A site made of exposed β-strands poses two chemical problems at once: their backbone edges need hydrogen-bond partners, while the aromatic and aliphatic side chains between them need nonpolar cover. Here the site belongs to a GNAT-family acetyltransferase from Clostridium, and its partner is a 77-residue minibinder.

Target sequence: MVFKLEYLDENYAREICSWKYNDEYSVYNYPEWEVISKQNWAITVEEKRKNEFVAVINKCFGLYGYIRFNNNYTRGSFF

Starting binder: QEVVEVVLRRSGRELRLVIRLADGSEIHLEVTAASRELLEELVGRAADRDKPVEVTVHFRPEPKPVHALVEVEDDEQ

Backbone model:
């Protein structure tokens, strides 16, 4: 199975904002795009997407996931 | 499975991101032209600064409905 790290464009970002995680992972659910774009959340701002996000893409499946980066890089750290 | 470790692996000119899961399996992610500059910067930050780079990995919570044949890189079909 081949996965590639691609630019997280607006279409992917909007798709991510439609995802619904359950239970303890629901903290990762985004509010509606219209709301967060007015508040300039990072995923809605192209320059921040270029510098802080990558999309995980499979050619057959499409958008499989994404990775967000910050100033703290450690093995095994994730949210 | 839960993510245990995220590793940037360099082999010559190739840069690859490897996600290790709690069951011992690995997901290998190829770097593309679109992502190379970001990942190269992250490697530089980790090497040149005492500031670790933290990442969060988010998988799609519900797979897309897939009706068609799944393309497998092996030819075992």
């Amino acid at each position: 199975m081949v996965f590639k790290l691609e630019y997280l464009d607006e279409n992917y970002a909007r798709e991510i904002c439609s995802w619904k995680y359950n239970d303890e992972y629901s903290v990762y659910n985004y509010p509606e795009w219209e709301v967060i774009s007015k508040q300039n959340w990072a995923i809605t701002v192209e320059e921040k997407r270029k510098n802080e996000f990558v999309a995980v893409i499979n050619k057959c499946f499409g958008l499989y996931g994404y990775i967000r980066f910050n100033n703290n890089y450690t093995r095994g750290s994730f949210f | 499975q839960e993510v245990v470790e995220v590793v940037l692996r360099r082999s010559g000119r190739e840069l690859r991101l490897v996600i290790r899961l709690a069951d011992g399996s690995e997901i290998h992610l190829e770097v593309t032209a679109a992502s190379r500059e970001l990942l190269e910067e992250l490697v530089g930050r980790a090497a040149d600064r005492d500031k670790p780079v933290e990442v969060t990995v988010h998988f799609r919570p519900e797979p897309k409905p897939v009706h068609a044949l799944v393309e497998v890189e092996d030819d075992e079909q």

The binder's third strand initially pairs with target Phe3 and Leu5, its fourth runs along target Tyr66 to Asn70, and its helix covers target Phe69. All structures and binding effects, however plausible, are computed rather than measured. Each mutant is built from and compared with the reference, the best design so far.

## Mutant 1

Ala34Ser/Glu41Arg/His67Arg is predicted to strengthen binding and becomes the reference. Loop residue Ser34 still rests on target Tyr7 but adds a hydrogen bond to its backbone. On the helix, Arg41 bonds to target Asn51, where glutamate had no lasting partner. Position 67 stays unengaged, so the new bonds are the likelier contributors.

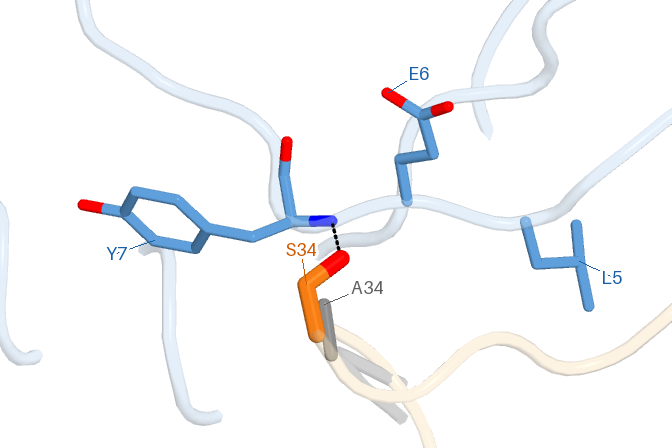
Ala34Ser beside target Leu5, Glu6 and Tyr7, with the old side chain gray, the new one orange and target residues blue. The close-ups each come from a single predicted structure, whose polar contacts are dashed; some don't hold up in repeat predictions, and the text doesn't count them.

## Mutant 2

Arg45Gln/Arg60Met leaves predicted binding essentially unchanged, and the reference stands. Helix residue Gln45 retains a hydrogen bond to target Asn71. Loop residue Met60 gives up the salt bridge to target Glu15 but keeps target Trp19 and reaches Phe61, suggesting that nonpolar contact can offset the lost charge pair.

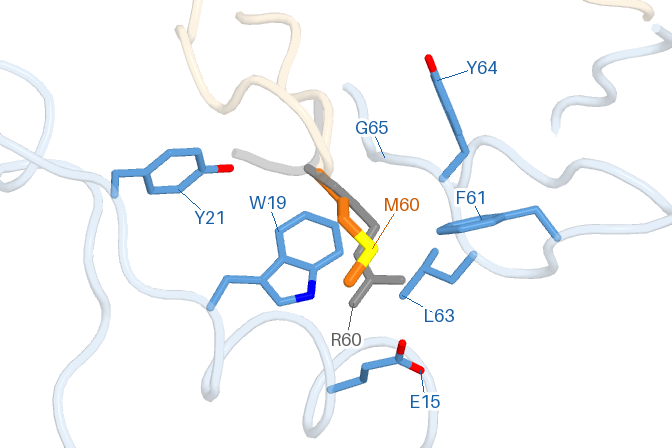
Arg60Met near target Glu15, Trp19, Phe61 and Tyr64.

## Mutant 3

Ile27Met/Val55Ala/Thr56Val/Arg60Lys is predicted to boost binding, and all four mutations carry forward. Third-strand Met27 extends its reach from target Phe3 to include Tyr64. Fourth-strand Ala55 loses target Ile67, while binder Leu17 gains target Ile67 and Phe69. Val56 preserves the strand pairing and Lys60 the salt bridge, so nonpolar repacking may explain the gain.

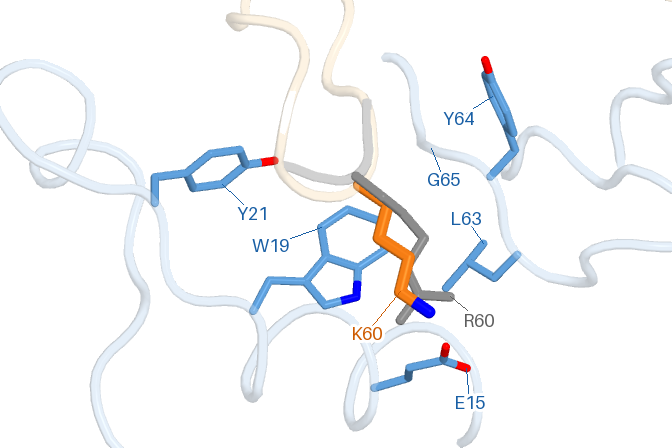
Arg60Lys near target Glu15, Trp19 and Tyr64.

## Mutant 4

Ser34Trp/Ser35Val/Arg41Thr is predicted to weaken binding and is set aside. The bulkier loop residues touch more of the target, including Lys50 and Val54, but the mutated positions lose their hydrogen bonds to target Asn51 and the Leu5 and Tyr7 backbone. Extra packing apparently fails to repay those bonds.

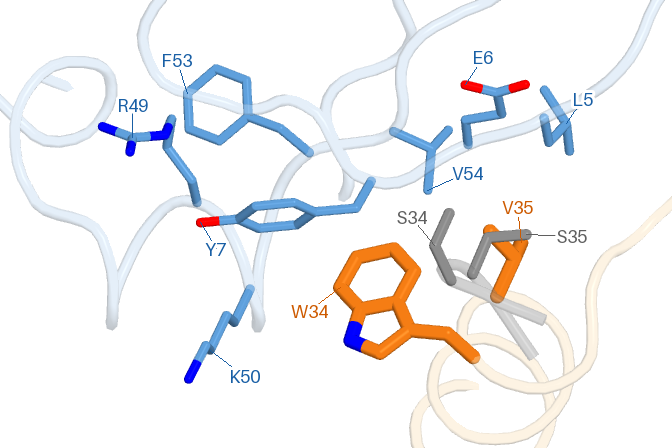
Ser34Trp/Ser35Val with target Leu5, Glu6, Tyr7, Lys50 and Val54.

## Mutant 5

With Ser34Ala/Val56Thr/His58Gln, binding is predicted to diminish, so the reference holds. Ala34 lacks the hydroxyl that bonded to target Tyr7. In the fourth strand, Thr56 and Gln58 maintain backbone pairing, although the side-chain hydrogen bond at 58 moves from target Tyr66 to Tyr21. Binder Leu17 also loses packing, leaving several possible causes.

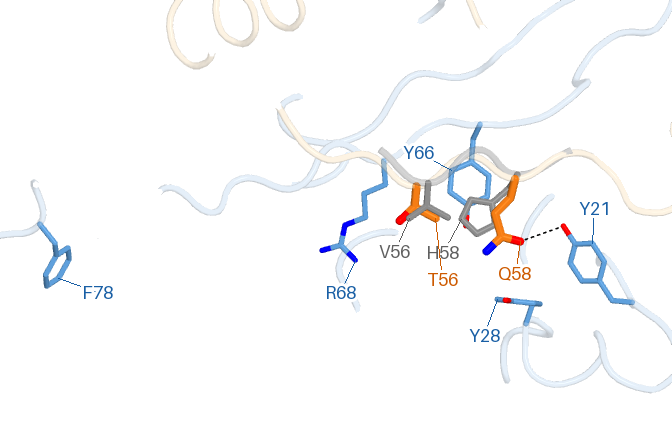
Val56Thr/His58Gln with target Tyr21, Tyr28, Tyr66 and Arg68.

## Mutant 6

Ser34Arg/Ser35His/Glu54Leu is predicted to weaken binding greatly and is discarded. Arg34 lets go of target Tyr7, and His35 bonds to the target backbone at Glu6 and Tyr7 instead of Leu5. Leu54 gains packing on target Tyr73 and Phe78, but losing two small, well-placed hydroxyls plausibly matters more.

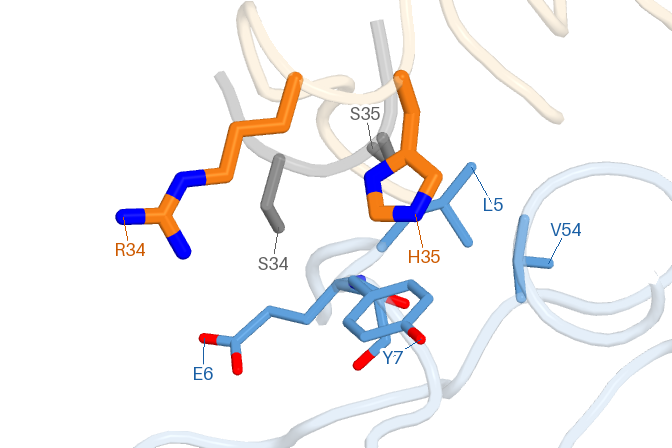
Ser34Arg/Ser35His beside target Leu5, Glu6 and Tyr7.

## Mutant 7

Glu54Arg/Lys64Arg is predicted to strengthen binding, giving a new reference. Arg54 keeps the backbone pairing with target Asn70, while loop residue Arg64 stays against target Tyr25 without lysine's hydrogen bond. These contacts do not explain the gain.

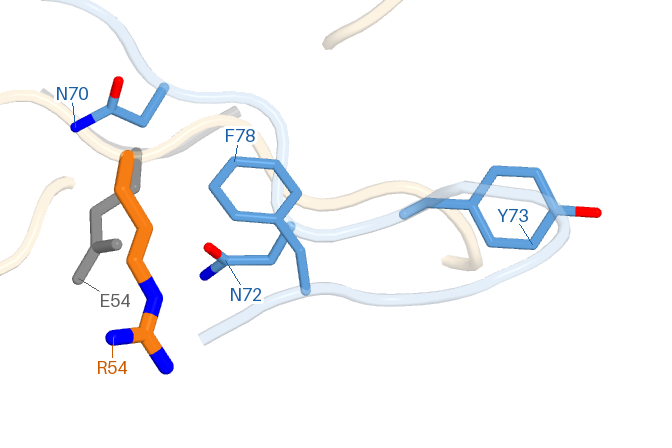
Glu54Arg near target Asn70, Tyr73 and Phe78.

## Mutant 8

Lys51Glu/Arg54Ser/Val57Ile/Asp74Glu is predicted to diminish binding and is not kept. Ser54 adds a hydrogen bond to target Asn70, Ile57 meets target Ile67 as valine did, and binder positions 51 and 74 remain unengaged. Binder Leu39 loses target Leu5, but the contacts offer no clear cause.

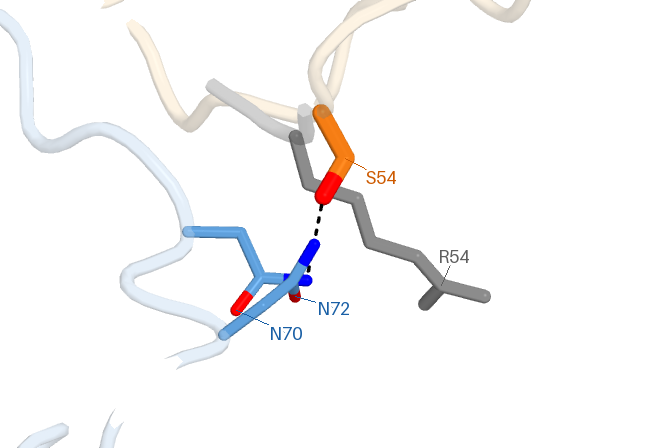
Arg54Ser beside target Asn70 and Asn72.

## Mutant 9

Val57Trp/His58Met/Arg64Gly is predicted to weaken binding sharply and is dropped. Where valine touched only target Ile67, Trp57 also reaches Phe3, Val56 and Tyr64. The binder shifts, and its Leu17, Met27 and Leu29 lose contacts with target Leu5 or Phe3, perhaps displaced by the large indole. Met58 adds target Tyr21, while Gly64 loses target Tyr25.

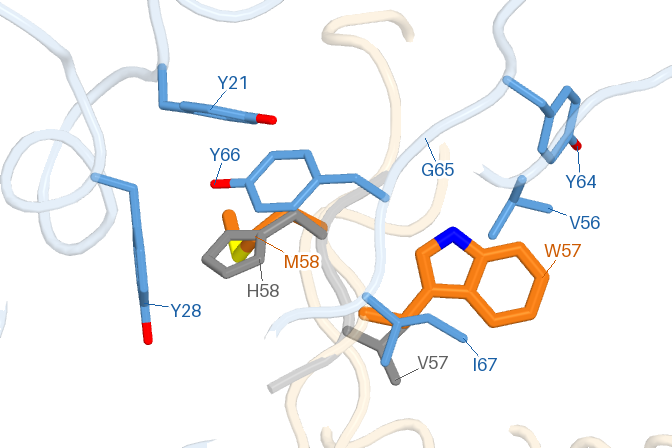
Val57Trp/His58Met among target Tyr21, Val56, Tyr64, Tyr66 and Ile67.

## Mutant 10

For Ala55Gly/His58Arg/Lys60Glu/Arg64Gln, binding is predicted to diminish greatly, and the reference stays. Gly55 only grazes target Phe69, Arg58 trades target Tyr28 for Tyr21 and Tyr30, and Gln64 leaves target Tyr25. Glu60 replaces the salt bridge to target Glu15 with a like charge, so repulsion may compound the thinner packing.

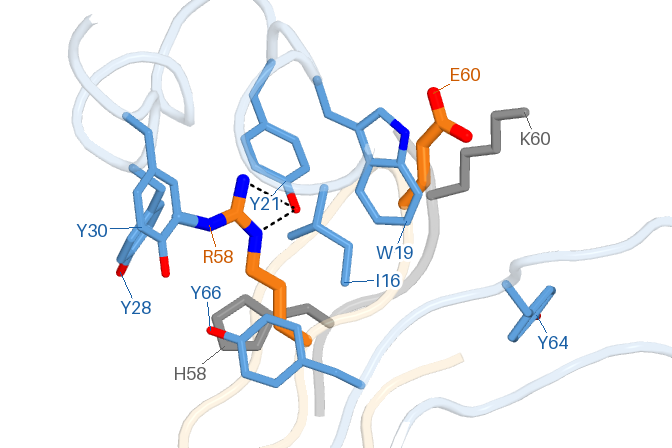
His58Arg/Lys60Glu among target Trp19, Tyr21, Tyr28, Tyr30 and Tyr66.

## Mutant 11

Leu29Ala/Leu38Gln is predicted to weaken binding and goes no further. Third-strand Ala29 still touches target Phe3 and Leu5 but falls short of Val56. Helix residue Gln38 exchanges target Asn51 for Lys50 and a bond to the Phe53 backbone. Reduced nonpolar cover is a reasonable explanation.

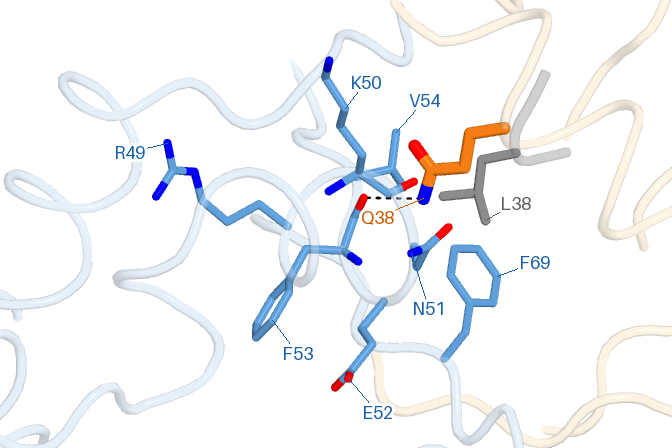
Leu38Gln near target Lys50, Asn51 and Phe53.

## Mutant 12

Arg54Tyr/Ala55Lys/Pro63Gly is predicted to diminish binding severely and is rejected. The binder cannot be placed reliably, so its new contacts are unknown. Ala55 lay against target Phe69, a setting that probably suits a long, charged lysine poorly.

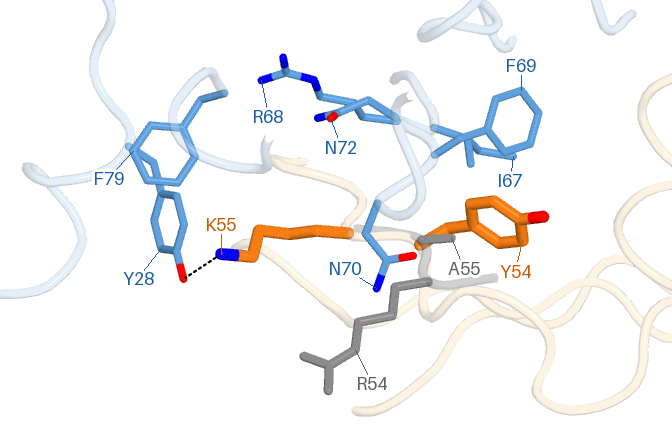
Arg54Tyr/Ala55Lys with target Arg68, Phe69 and Asn70.

## Mutant 13

Thr32Leu/Leu39Met/His58Met is predicted to weaken binding markedly, leaving the reference in place. Loop residue Leu32 cannot make threonine's side-chain bond to the target Leu5 backbone, Met39 loses that same residue, and Met58 adds target Tyr21. The binder shifts and sheds third-strand packing, possibly because its hold around target Leu5 has changed.

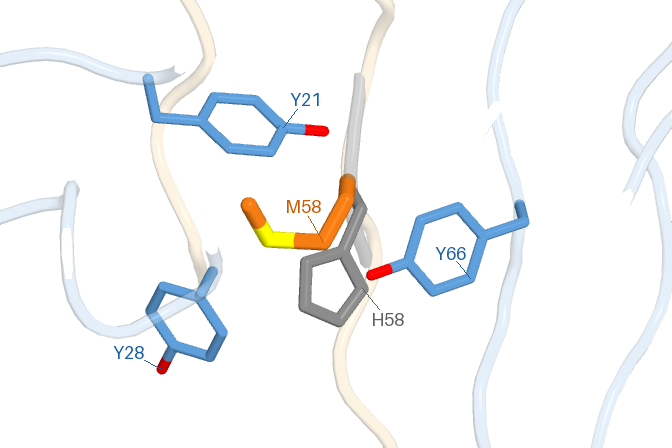
His58Met among target Tyr21, Tyr28 and Tyr66.

## Mutant 14

With Ser34Lys/Leu38Lys/Leu42Glu, binding is predicted to diminish steeply, and none of the mutations is retained. The three positions lose target Tyr7, Asn51 and Phe69, respectively, and the binder moves. Charged groups are costly to bury, which likely makes them poor substitutes for the helix leucines.

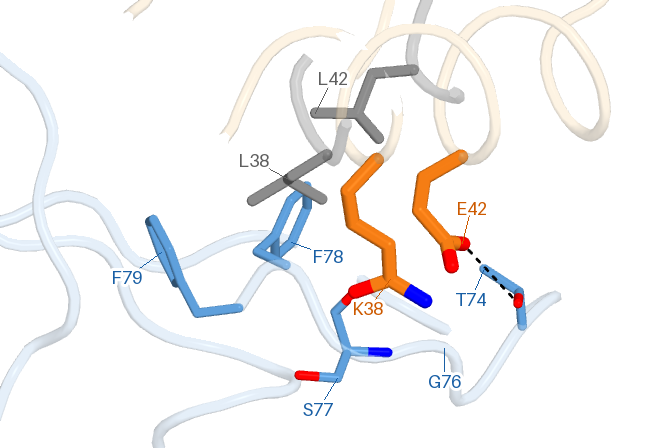
Leu38Lys/Leu42Glu near target Thr74, Phe78 and Phe79, with the old binder overlaid on the new pose.

## Mutant 15

Met27Leu/Leu29Ile/Val57Leu/Arg67Glu is predicted to weaken binding and is passed over. Leu27 loses target Phe3 and Tyr64, and Ile29 exchanges target Val56 for Lys4. Leu57 keeps target Ile67, and Glu67 remains unengaged. Side-chain shape seems to matter on the third strand even when hydrophobicity is conserved.

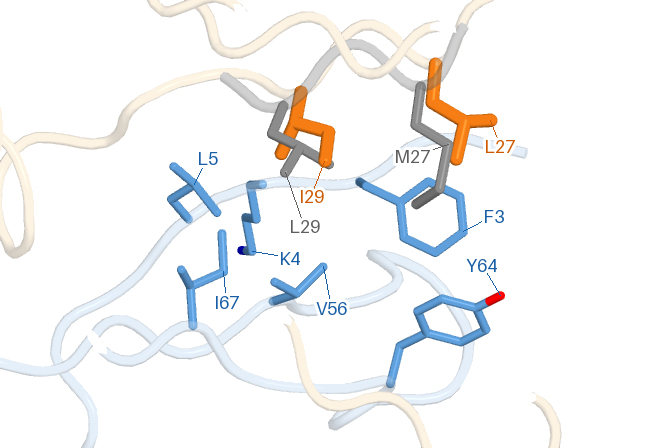
Met27Leu/Leu29Ile with target Phe3, Leu5, Val56 and Tyr64.

## Mutant 16

Leu29Met/His58Gln/Pro61Leu is predicted to boost binding and is adopted. Met29 preserves contact with target Phe3, Leu5 and Val56. Gln58 leaves target Tyr28 but adds a hydrogen bond to Tyr66, and loop residue Leu61 reaches target Phe61, where proline had no stable contact. These gains may outweigh the loss of binder Lys60's salt bridge, though no mutation is tested alone.

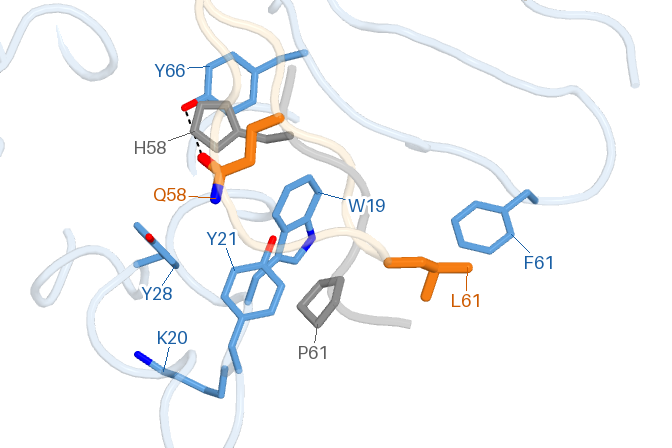
His58Gln/Pro61Leu with target Tyr28, Phe61 and Tyr66.

## What the predictions favor

Mutant 16 is the best design overall, with a confidently modelled interface and far stronger predicted binding than the start.

Final binder: QEVVEVVLRRSGRELRLVIRLADGSEMHMEVTASSRELLERLVGRAADRDKPVRAVVQFKLEPRPVRALVEVEDDEQ

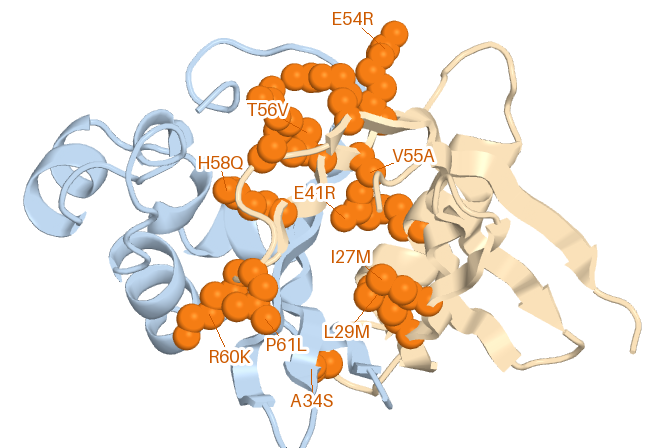
The final complex, with the target pale blue, the binder pale orange and side chains that differ from the start as orange spheres.

The predictions favor a binder that pairs with both target edges: through position 30 with target Phe3 and Leu5, and through 54, 56, 58 and 60 with target Asn70, Arg68, Tyr66 and Tyr64. Between these edges they favor fitted nonpolar side chains. Binder Met27 and leucine or methionine at 29 cover target Phe3, compact Ala55 and Val57 meet target Phe69 and Ile67, and binder leucines 17, 39 and 42 complete the cover.

At the rim, the preferred binder residues are Thr32, Ser34 and Ser35, whose small hydroxyls bond to the target backbone, and Arg41, which reaches target Asn51. Every mutant that replaces Ser34 fares worse, though always alongside other mutations. Binder position 58 accommodates histidine or, depending on context, glutamine. Position 60 accepts arginine, lysine or methionine against target Trp19, and its salt bridge appears dispensable.

Although the evidence comes from combined mutations, the predictions argue against bulk at binder positions 32, 34, 35 and 57, charge at 38, 42 and 55, methionine or arginine at 58, and an acid at 60.